Student: The target is a CDP-6-deoxy-delta-3,4-glucoseen reductase from Pseudomonadota, possibly just one domain of it, and the binder is a nanobody.

Target: MNASVIALDRLLDERRVWKGQAQKTPSSSQPSGHSRLDASLPSGGWPEAALSEILLPRPGLGELQLLWPTLARLSQAGERLLLIAPPFLPYAPAWQLAGIDLHCLEIVHANEEDALWAAEQCLRSGSCGAVLCWPEHASDRALRRLQVAAETGQTLGFAYRPASAAHNPSPAALRLLLEGPAQVRVLKCRGGLAPARAIAL

Starting nanobody: QVQLVESGGGLVQAGGSLRLSCAASGFNIRYTIMYWYRQAPGKEREWVAAILSVLGITEYADSVKGRFTISRDNAKNTVYLQMNSLKPEDTAVYYCYVSLLGSYWGQGTQVTVSA

Co-folded model of the target and the binder:
Amino acid sequence: MNASVIALDRLLDERRVWKGQAQKTPSSSQPSGHSRLDASLPSGGWPEAALSEILLPRPGLGELQLLWPTLARLSQAGERLLLIAPPFLPYAPAWQLAGIDLHCLEIVHANEEDALWAAEQCLRSGSCGAVLCWPEHASDRALRRLQVAAETGQTLGFAYRPASAAHNPSPAALRLLLEGPAQVRVLKCRGGLAPARAIAL
Amino acid sequence: QVQLVESGGGLVQAGGSLRLSCAASGFNIRYTIMYWYRQAPGKEREWVAAILSVLGITEYADSVKGRFTISRDNAKNTVYLQMNSLKPEDTAVYYCYVSLLGSYWGQGTQVTVSA
Repeated sequence: MNASVIALDRLLDERRVWKGQAQKTPSSSQPSGHSRLDASLPSGGWPEAALSEILLPRPGLGELQLLWPTLARLSQAGERLLLIAPPFLPYAPAWQLAGIDLHCLEIVHANEEDALWAAEQCLRSGSCGAVLCWPEHASDRALRRLQVAAETGQTLGFAYRPASAAHNPSPAALRLLLEGPAQVRVLKCRGGLAPARAIAL
Repeated sequence: QVQLVESGGGLVQAGGSLRLSCAASGFNIRYTIMYWYRQAPGKEREWVAAILSVLGITEYADSVKGRFTISRDNAKNTVYLQMNSLKPEDTAVYYCYVSLLGSYWGQGTQVTVSA
């Protein structure tokens, strides 16, 4: 190997480093609306056409408020929002104050198994801006179906799960752990290394 | 109170058609998944079709694909099963079903397909 061949390899390696800057995940058209979170994600927002998991040790940590800027943006654009078997009764005034157009909000009531089927169908349909579900006991196969359905329908999927789910791998493109009000940790993000520190929203 | 009332069953010759209706009350079918099941004499109850009412998305058991069509009219709070090209093995009691906080079944409607 002569020196000119090594120099070319070096230039291609520098192109890989420069390409590493350009190898960034394409910018997402789906900002989370939380500037610090968006700055920490490889795509600058929610992964496109993908499942994102939101893990929490208990309800009431701002898990809905995490999504309100996204849901407001989507509903104001006329996109349908599907809540699949939510474990709570939505309090309409709070959602309206967050800027969410309730005419775009639909709820599906179902047991856990049927809820997974409904979430998959809504994601795959391509007729929803976002689908939210609460798959407490979902298998890896069920989560993979949701991920594939989100890709097929070009839809944002959000799965709220207990914090204990972090002990198992997941096919989701993004995994967030809520550690407290307005405090999230990125456990997994497609296209880059997860930030080492929790993010204050 | 949640109630499901099926109608439209009867006797029909093989190759014929029937349309079943399920009138729902006590809840709004729009926000649910609605199902048809059937039970032939001496057999276990089996799933036939499902509809996700909000989007109108359907799924069918393999044995009825291409012959049966589930549909809904959210304004009438009613689910339908259009059964075409009926076969003697379609003879059964047909049930409307919904799963909410509990399991709710209609009383069923008899469909009999003669050879």

Where do they meet?

Tutor: The target offers a helix carrying Asp114, Trp117, Ala118, Gln121 and Cys122, a strand from Glu106 to Val108, and the loop from His109 to Asn111, with Arg80 and Leu82 nearby. The nanobody uses all three CDR loops, and its numbering is sequential rather than an antibody scheme. Every structure and binding change here is computed, not measured. Replacements are always in the nanobody, and each mutant is compared with the parent, the best design so far.

Student: What happens with Val54 to Gly and Leu55 to Ile, in CDR2?

Tutor: Computed binding goes down. Gly54 only grazes the target's Glu106, where valine rested, and Ile55 keeps the target's Arg80 but trades Cys122 for Leu82. Neighbouring contacts shift too. Removing the valine side chain may loosen the fit, but either replacement could be responsible.

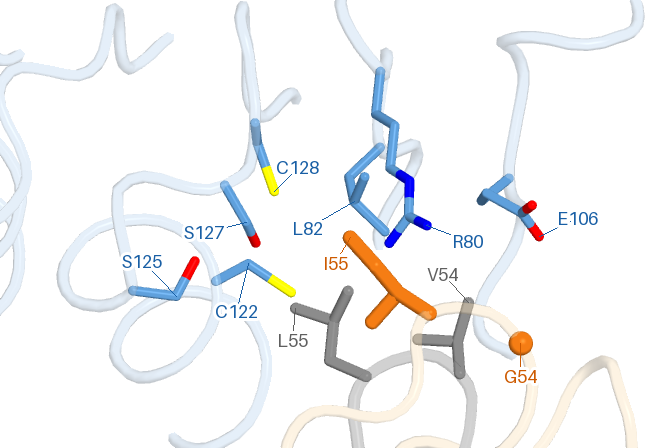
Val54 to Gly and Leu55 to Ile near the target's Arg80, Leu82, Glu106 and Cys122, with old side chains gray, new ones orange and target residues blue. Dashes in these pictures mark polar contacts in a single prediction; the text follows the consensus of the predictions, so the two can differ.

Student: And Leu52 to Asn, in the same loop?

Tutor: It is predicted to destabilize the complex severely. Leu52 lies against the target's Val108, Trp117 and Ala118, and with asparagine no reliable binding arrangement emerges. A polar amide probably suits this greasy patch poorly.

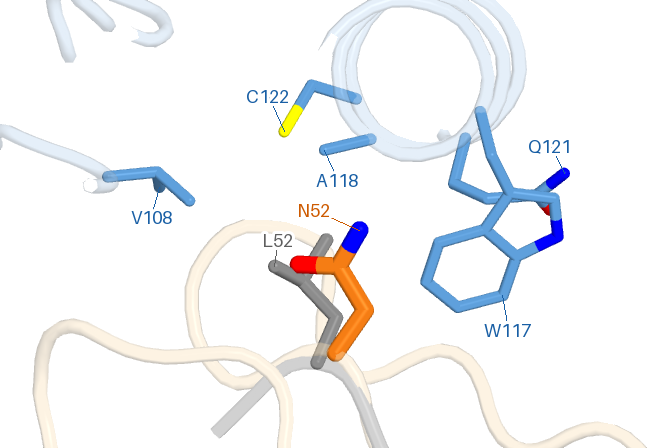
Leu52 to Asn, overlaid on the parent's pose, near the target's Val108, Trp117 and Ala118.

Student: What about Leu52 to Phe with Val54 to Ile?

Tutor: That mutant comes out far behind in the prediction. Phe52 leaves the target's Val108 and reaches Gln121 and Cys122, while Ile54 stays against Glu106. The nanobody's Glu59 loses its hydrogen bond to the target's Trp117. The added bulk may disturb the loop's seating.

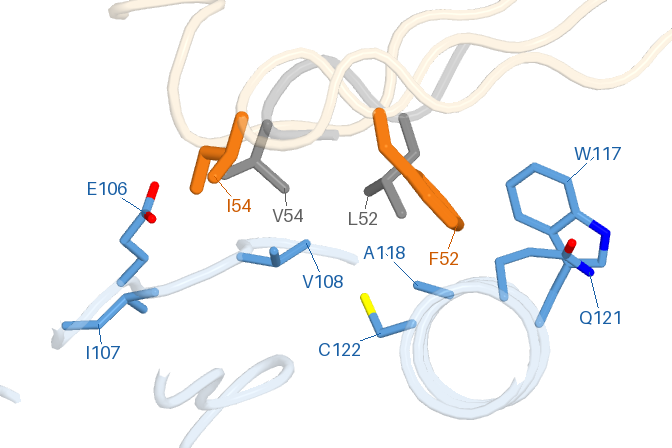
Leu52 to Phe and Val54 to Ile near the target's Glu106, Trp117, Gln121 and Cys122.

Student: How does Glu59 to Met, in CDR2, fare?

Tutor: The modelled interface deteriorates. Methionine still leans on the target's Trp117 but loses glutamate's hydrogen bond to it. That suggests the position needs a good acceptor for the indole NH as well as contact with the ring.

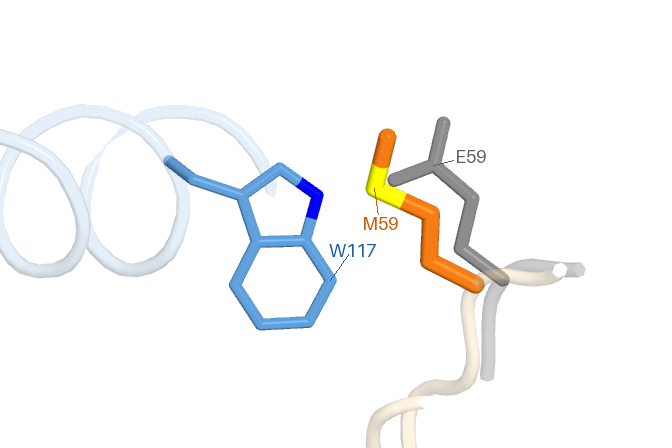
Glu59 to Met beside the target's Trp117.

Student: Suppose we combine Asn28 to Thr, Ser53 to Leu and Leu101 to Gly, one in each CDR?

Tutor: Computed binding is essentially unchanged, so the parent stays. None of these positions touches the target consistently, before or after. The nanobody's Val54 gains contact with the target's Leu82 and Val108 while its Tyr31 loses Ile107, shifts that may cancel.

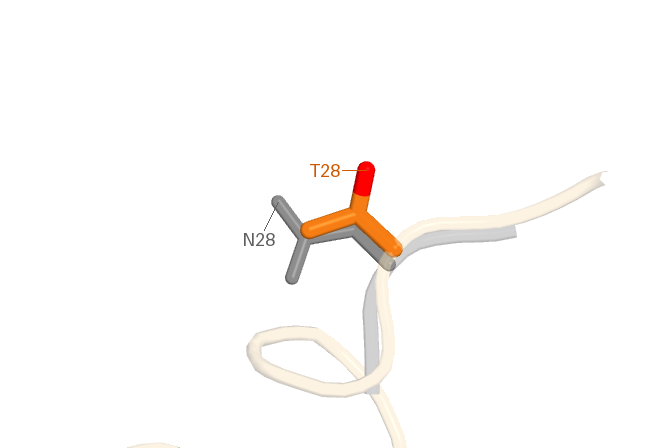
Asn28 to Thr, with no target residue near enough to draw.

Student: What does Val54 to Asn do?

Tutor: The modelled interface deteriorates sharply. Valine sits against the target's Glu106, whereas asparagine merely brushes it, Leu82 and Val108. These partly hydrophobic surroundings seem to favor a nonpolar side chain.

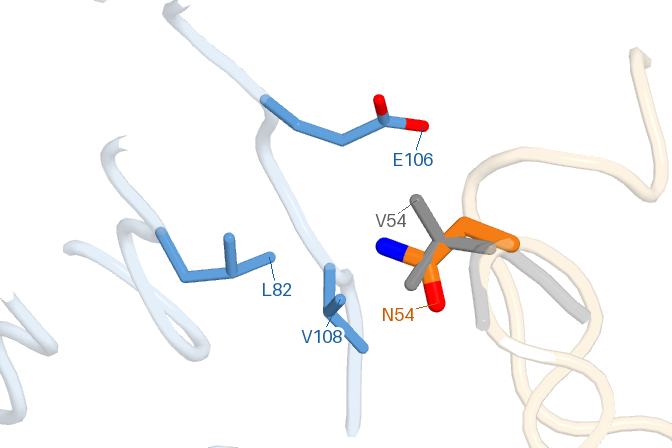
Val54 to Asn near the target's Leu82, Glu106 and Val108.

Student: And Tyr31 to Phe, in CDR1, with Glu59 to Leu?

Tutor: Computed binding goes down steeply, and the nanobody has no dependable placement. In the parent, Tyr31 touches the target's Ile107 and makes a backbone-to-backbone hydrogen bond with His109. Phenylalanine could in principle keep both, while leucine cannot make Glu59's bond to the target's Trp117. That makes position 59 a suspect, without proving it.

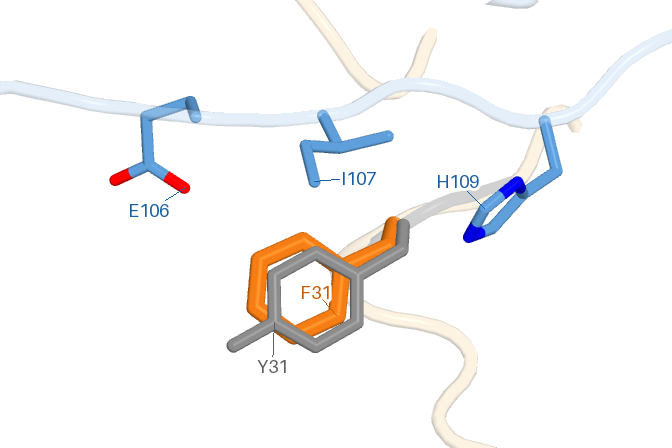
Tyr31 to Phe, overlaid on the parent's pose, near the target's Ile107 and His109.

Student: What about Leu55 to His?

Tutor: This mutant falls far behind in the prediction. Leu55 nestles against the target's Arg80 and Cys122, and histidine yields no trustworthy model of the complex. A flat, polar ring presumably fits badly where an aliphatic side chain sat.

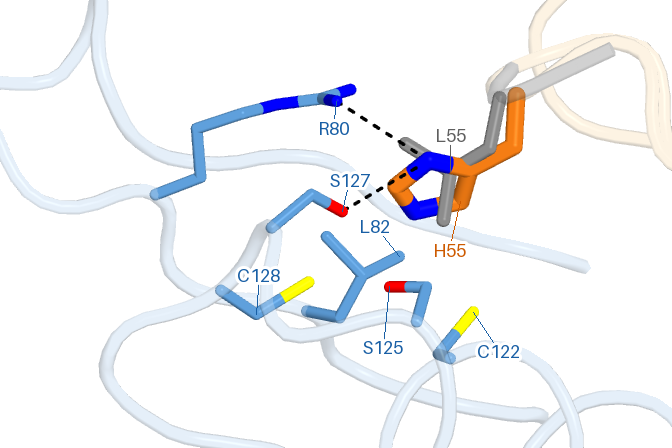
Leu55 to His near the target's Arg80, Leu82 and Cys122.

Student: How about Ile33 to Leu, in CDR1?

Tutor: It is predicted to destabilize the complex. Both isomers touch the target's Asp114 and Trp117, so the contacts don't explain the loss. Perhaps isoleucine's branching near the backbone fits better.

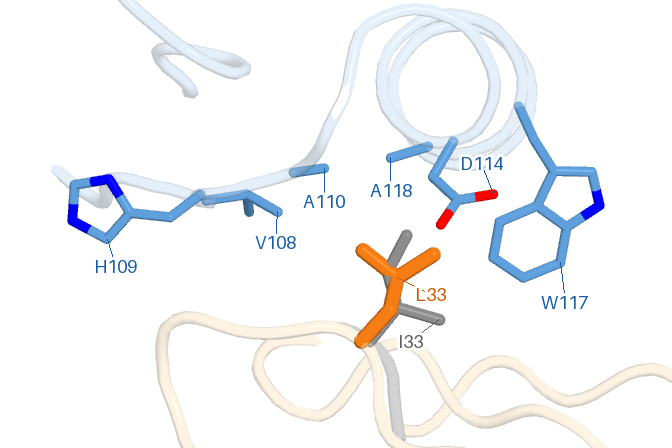
Ile33 to Leu near the target's Asp114 and Trp117.

Student: And Leu52 to Val with Leu55 to Ile?

Tutor: The modelled interface deteriorates greatly. Val52 keeps the target's Trp117 but loses Val108 and Ala118, while Ile55 holds Arg80 and Cys122 and adds Leu82. Valine may be too short for position 52, though the pair hides each one's share.

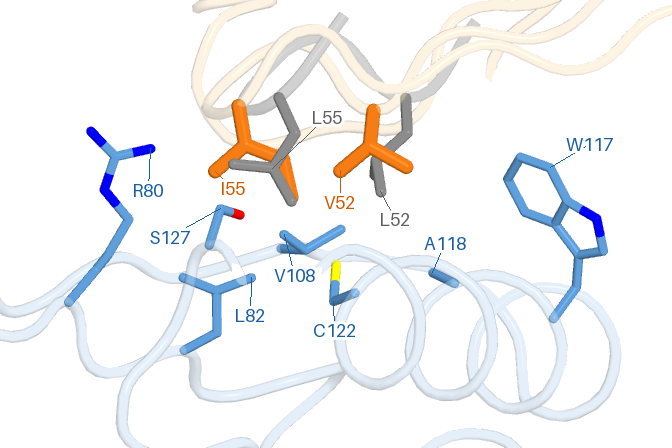
Leu52 to Val and Leu55 to Ile near the target's Arg80, Val108, Trp117 and Cys122.

Student: What comes of Ile33 to Pro with Ser99 to Pro, in CDR3?

Tutor: A large drop in computed binding, with no clear docking position. In the parent, Ile33 meets the target's Asp114 and Trp117, and Ser99 hydrogen-bonds to its Asn111. Proline restricts the backbone and has no NH to donate, so either loop could be distorted.

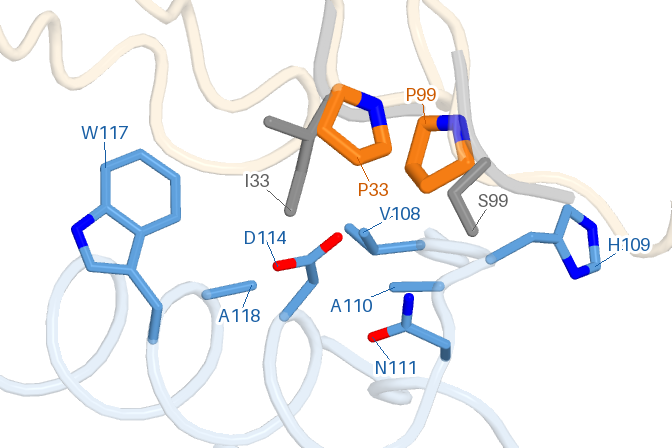
Ile33 to Pro and Ser99 to Pro, overlaid on the parent's pose, near the target's Asn111, Asp114 and Trp117.

Student: What about Leu52 to Val with Leu55 to Asp?

Tutor: Together they are predicted to destabilize the complex strongly, leaving its arrangement uncertain. Aspartate might seem a partner for the target's Arg80, but it also brings charge to the spot beside Cys122. With position 52 shortened too, the nonpolar contact probably suffers at both places.

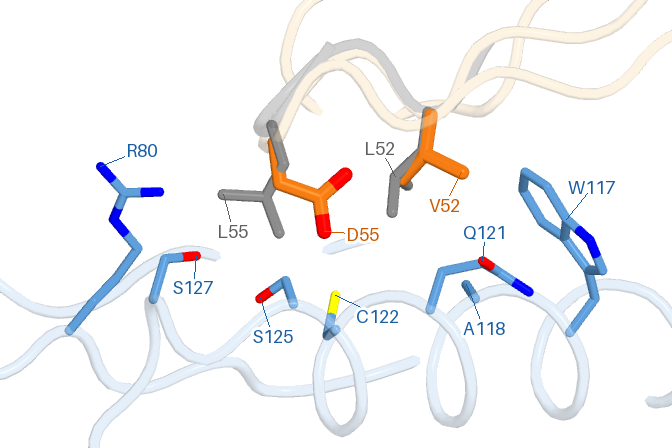
Leu52 to Val and Leu55 to Asp, overlaid on the parent's pose, near the target's Arg80, Trp117 and Cys122.

Student: And Tyr35 to Ser, in CDR1?

Tutor: Computed binding goes up, and this mutant becomes the parent. Tyrosine's hydrogen bond to the target's Asp114 disappears, and serine makes no lasting contact. However, the nanobody's Ile33 now reaches the target's Ala118, and its Ser99 settles against Asn111, bonding to that backbone. The gain may be indirect, with the freed space letting neighbours adjust in this particular parent.

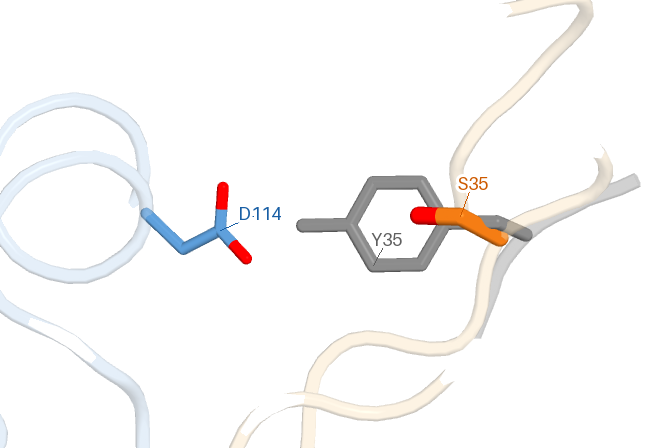
Tyr35 to Ser near the target's Asp114.

Student: How do Leu52 to Phe, Leu55 to Val and Leu100 to Glu do together?

Tutor: They come out far behind in the prediction. Phe52 spreads to the target's Gln121 and Cys122, Val55 leaves Arg80 for Gln121 and Ser125, and Glu100 in CDR3 meets His109. The salt bridge from the nanobody's Arg30 to the target's Glu106 is lost, as is Val54's contact there. The new contacts apparently cannot repay this rearrangement.

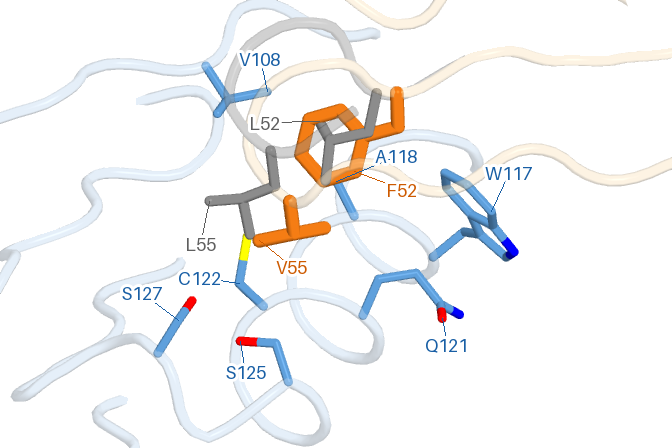
Leu52 to Phe and Leu55 to Val near the target's Trp117, Gln121, Cys122 and Ser125.

Student: What about Ser99 to Tyr and Leu100 to Tyr?

Tutor: The modelled interface improves, and both carry forward into a new parent. Tyr99 gives up serine's hydrogen bonds to the target's Asn111 and Asp114 but lies against Ala110 and Asn111. Tyr100 rests on the target's His109, which leucine hardly reached. Broad rings plausibly cover this loop better, though neither earns the credit alone.

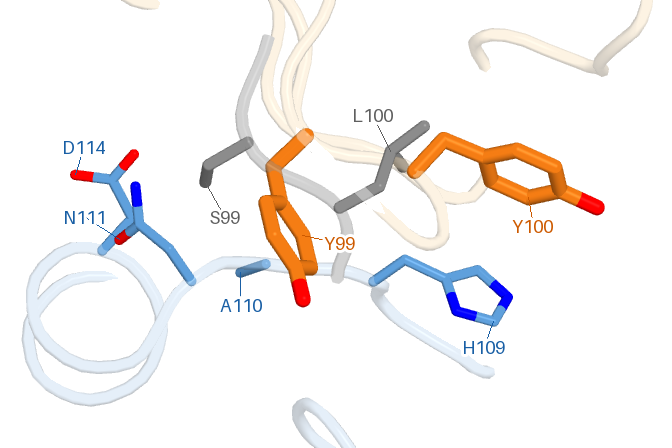
Ser99 to Tyr and Leu100 to Tyr near the target's His109, Ala110, Asn111 and Asp114.

Student: And Arg30 to Lys, Ile33 to Val and Leu52 to Arg?

Tutor: Computed binding goes down heavily, and no convincing complex appears. Lysine could conceivably keep Arg30's salt bridge to the target's Glu106, but valine trims a side chain touching Val108, Asp114 and Trp117. Arginine puts charge into the hydrophobic patch under Leu52, which is my main suspect among the three.

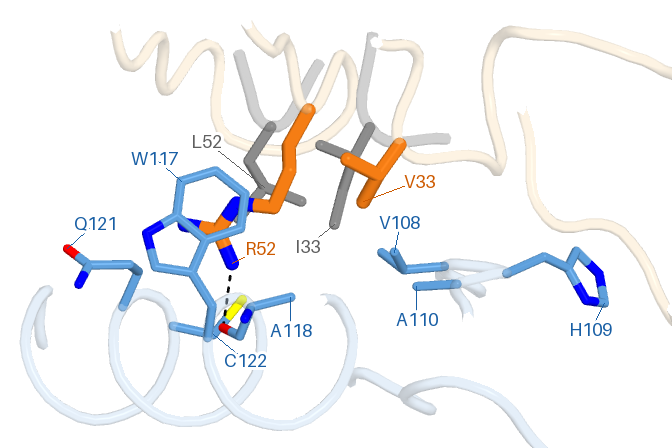
Ile33 to Val and Leu52 to Arg, overlaid on the parent's pose, near the target's Val108, Trp117 and Ala118.

Student: What happens with Tyr97 to Asp and Tyr99 to Thr, in CDR3?

Tutor: The pair is predicted to destabilize the complex. Asp97 loses tyrosine's faint contact with the target's Asn111. Thr99 gains a hydrogen bond to the target's Asp114 but no longer covers Ala110 and Asn111. That coverage may be worth more than the bond, although the new charge at position 97 could also cost something.

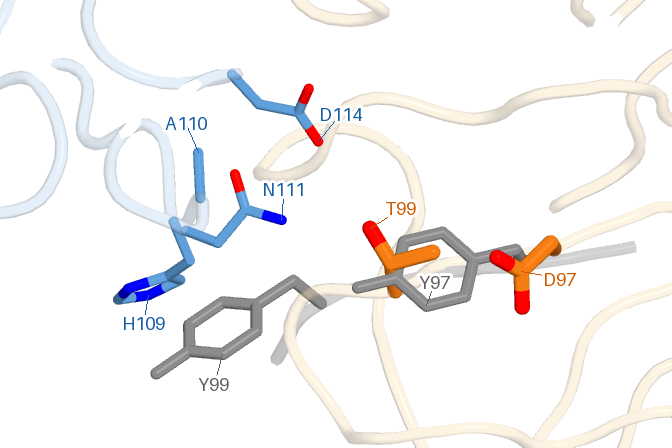
Tyr97 to Asp and Tyr99 to Thr near the target's Ala110, Asn111 and Asp114.

Student: And Tyr31 to Gln, Ser35 to Tyr and Leu101 to Gly?

Tutor: This mutant comes out ahead in the prediction, and all three are kept. Gln31 loses contact with the target's Ile107 but preserves the backbone bond to His109. Tyr35 returns, touching the target's Asp114 and hydrogen-bonding to it, while Gly101 drops a marginal contact with His109. Since removing Tyr35 helped earlier, its value may depend on the now aromatic CDR3, or the other replacements may supply the gain.

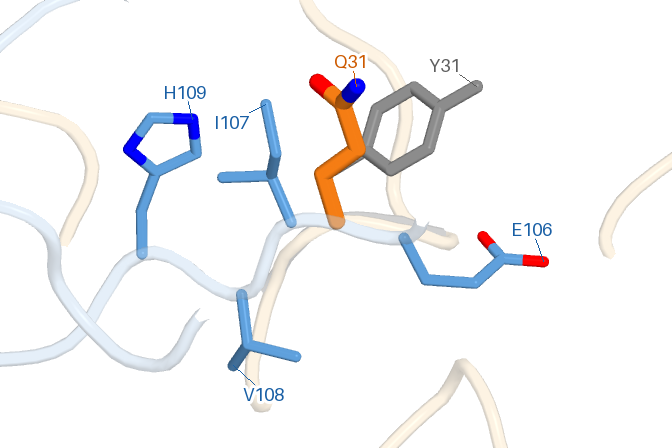
Tyr31 to Gln near the target's Glu106, Ile107 and His109.

Student: Which design is best overall?

Tutor: That last mutant, which is far ahead of the start in predicted binding and has a confidently modelled interface. Its net replacements are Tyr31 to Gln, Ser99 to Tyr, Leu100 to Tyr and Leu101 to Gly.

Final nanobody: QVQLVESGGGLVQAGGSLRLSCAASGFNIRQTIMYWYRQAPGKEREWVAAILSVLGITEYADSVKGRFTISRDNAKNTVYLQMNSLKPEDTAVYYCYVYYGGSYWGQGTQVTVSA

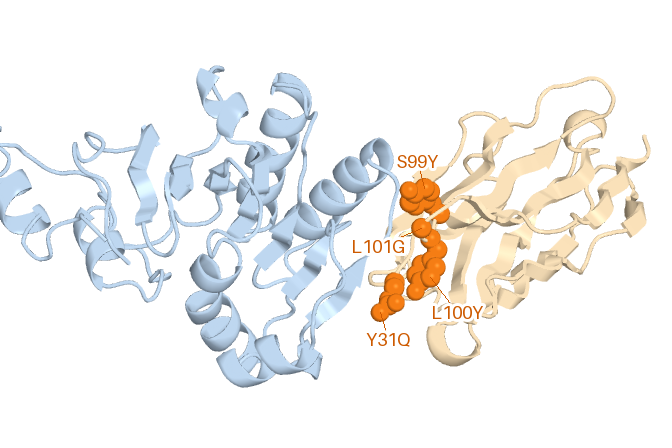
The final complex, with the target pale blue, the nanobody pale orange and side chains that differ from the start as orange spheres.

Student: So what does this target want from a binder?

Tutor: The predictions favor a closely fitted aliphatic core: the nanobody's Leu52 against the target's Val108, Trp117 and Ala118, Ile33 against Asp114 and Trp117, Val54 by Glu106, and Leu55 by Cys122. The nanobody's Ile57 also touches the target's Gln121, but is never varied.

Around that core, they favor an acceptor like Glu59 for the target's Trp117, Arg30 paired with the target's Glu106 despite the like-charged Arg80 nearby, and a backbone bond from position 31 to the target's His109, which needs no aromatic ring. Tyrosines at 99 and 100 together suit the target's loop from His109 to Asn111. The choice at position 35, facing the target's Asp114, seems to depend on context.

They disfavor polar side chains at 52, 54 and 55 and loss of the acceptor at 59. Mutants that resize position 52 or put prolines at 33 and 99 also fare badly, though always with more than one replacement. Even an isomer at position 33 lowers computed binding, so the core appears to need the right shape as well as hydrophobicity.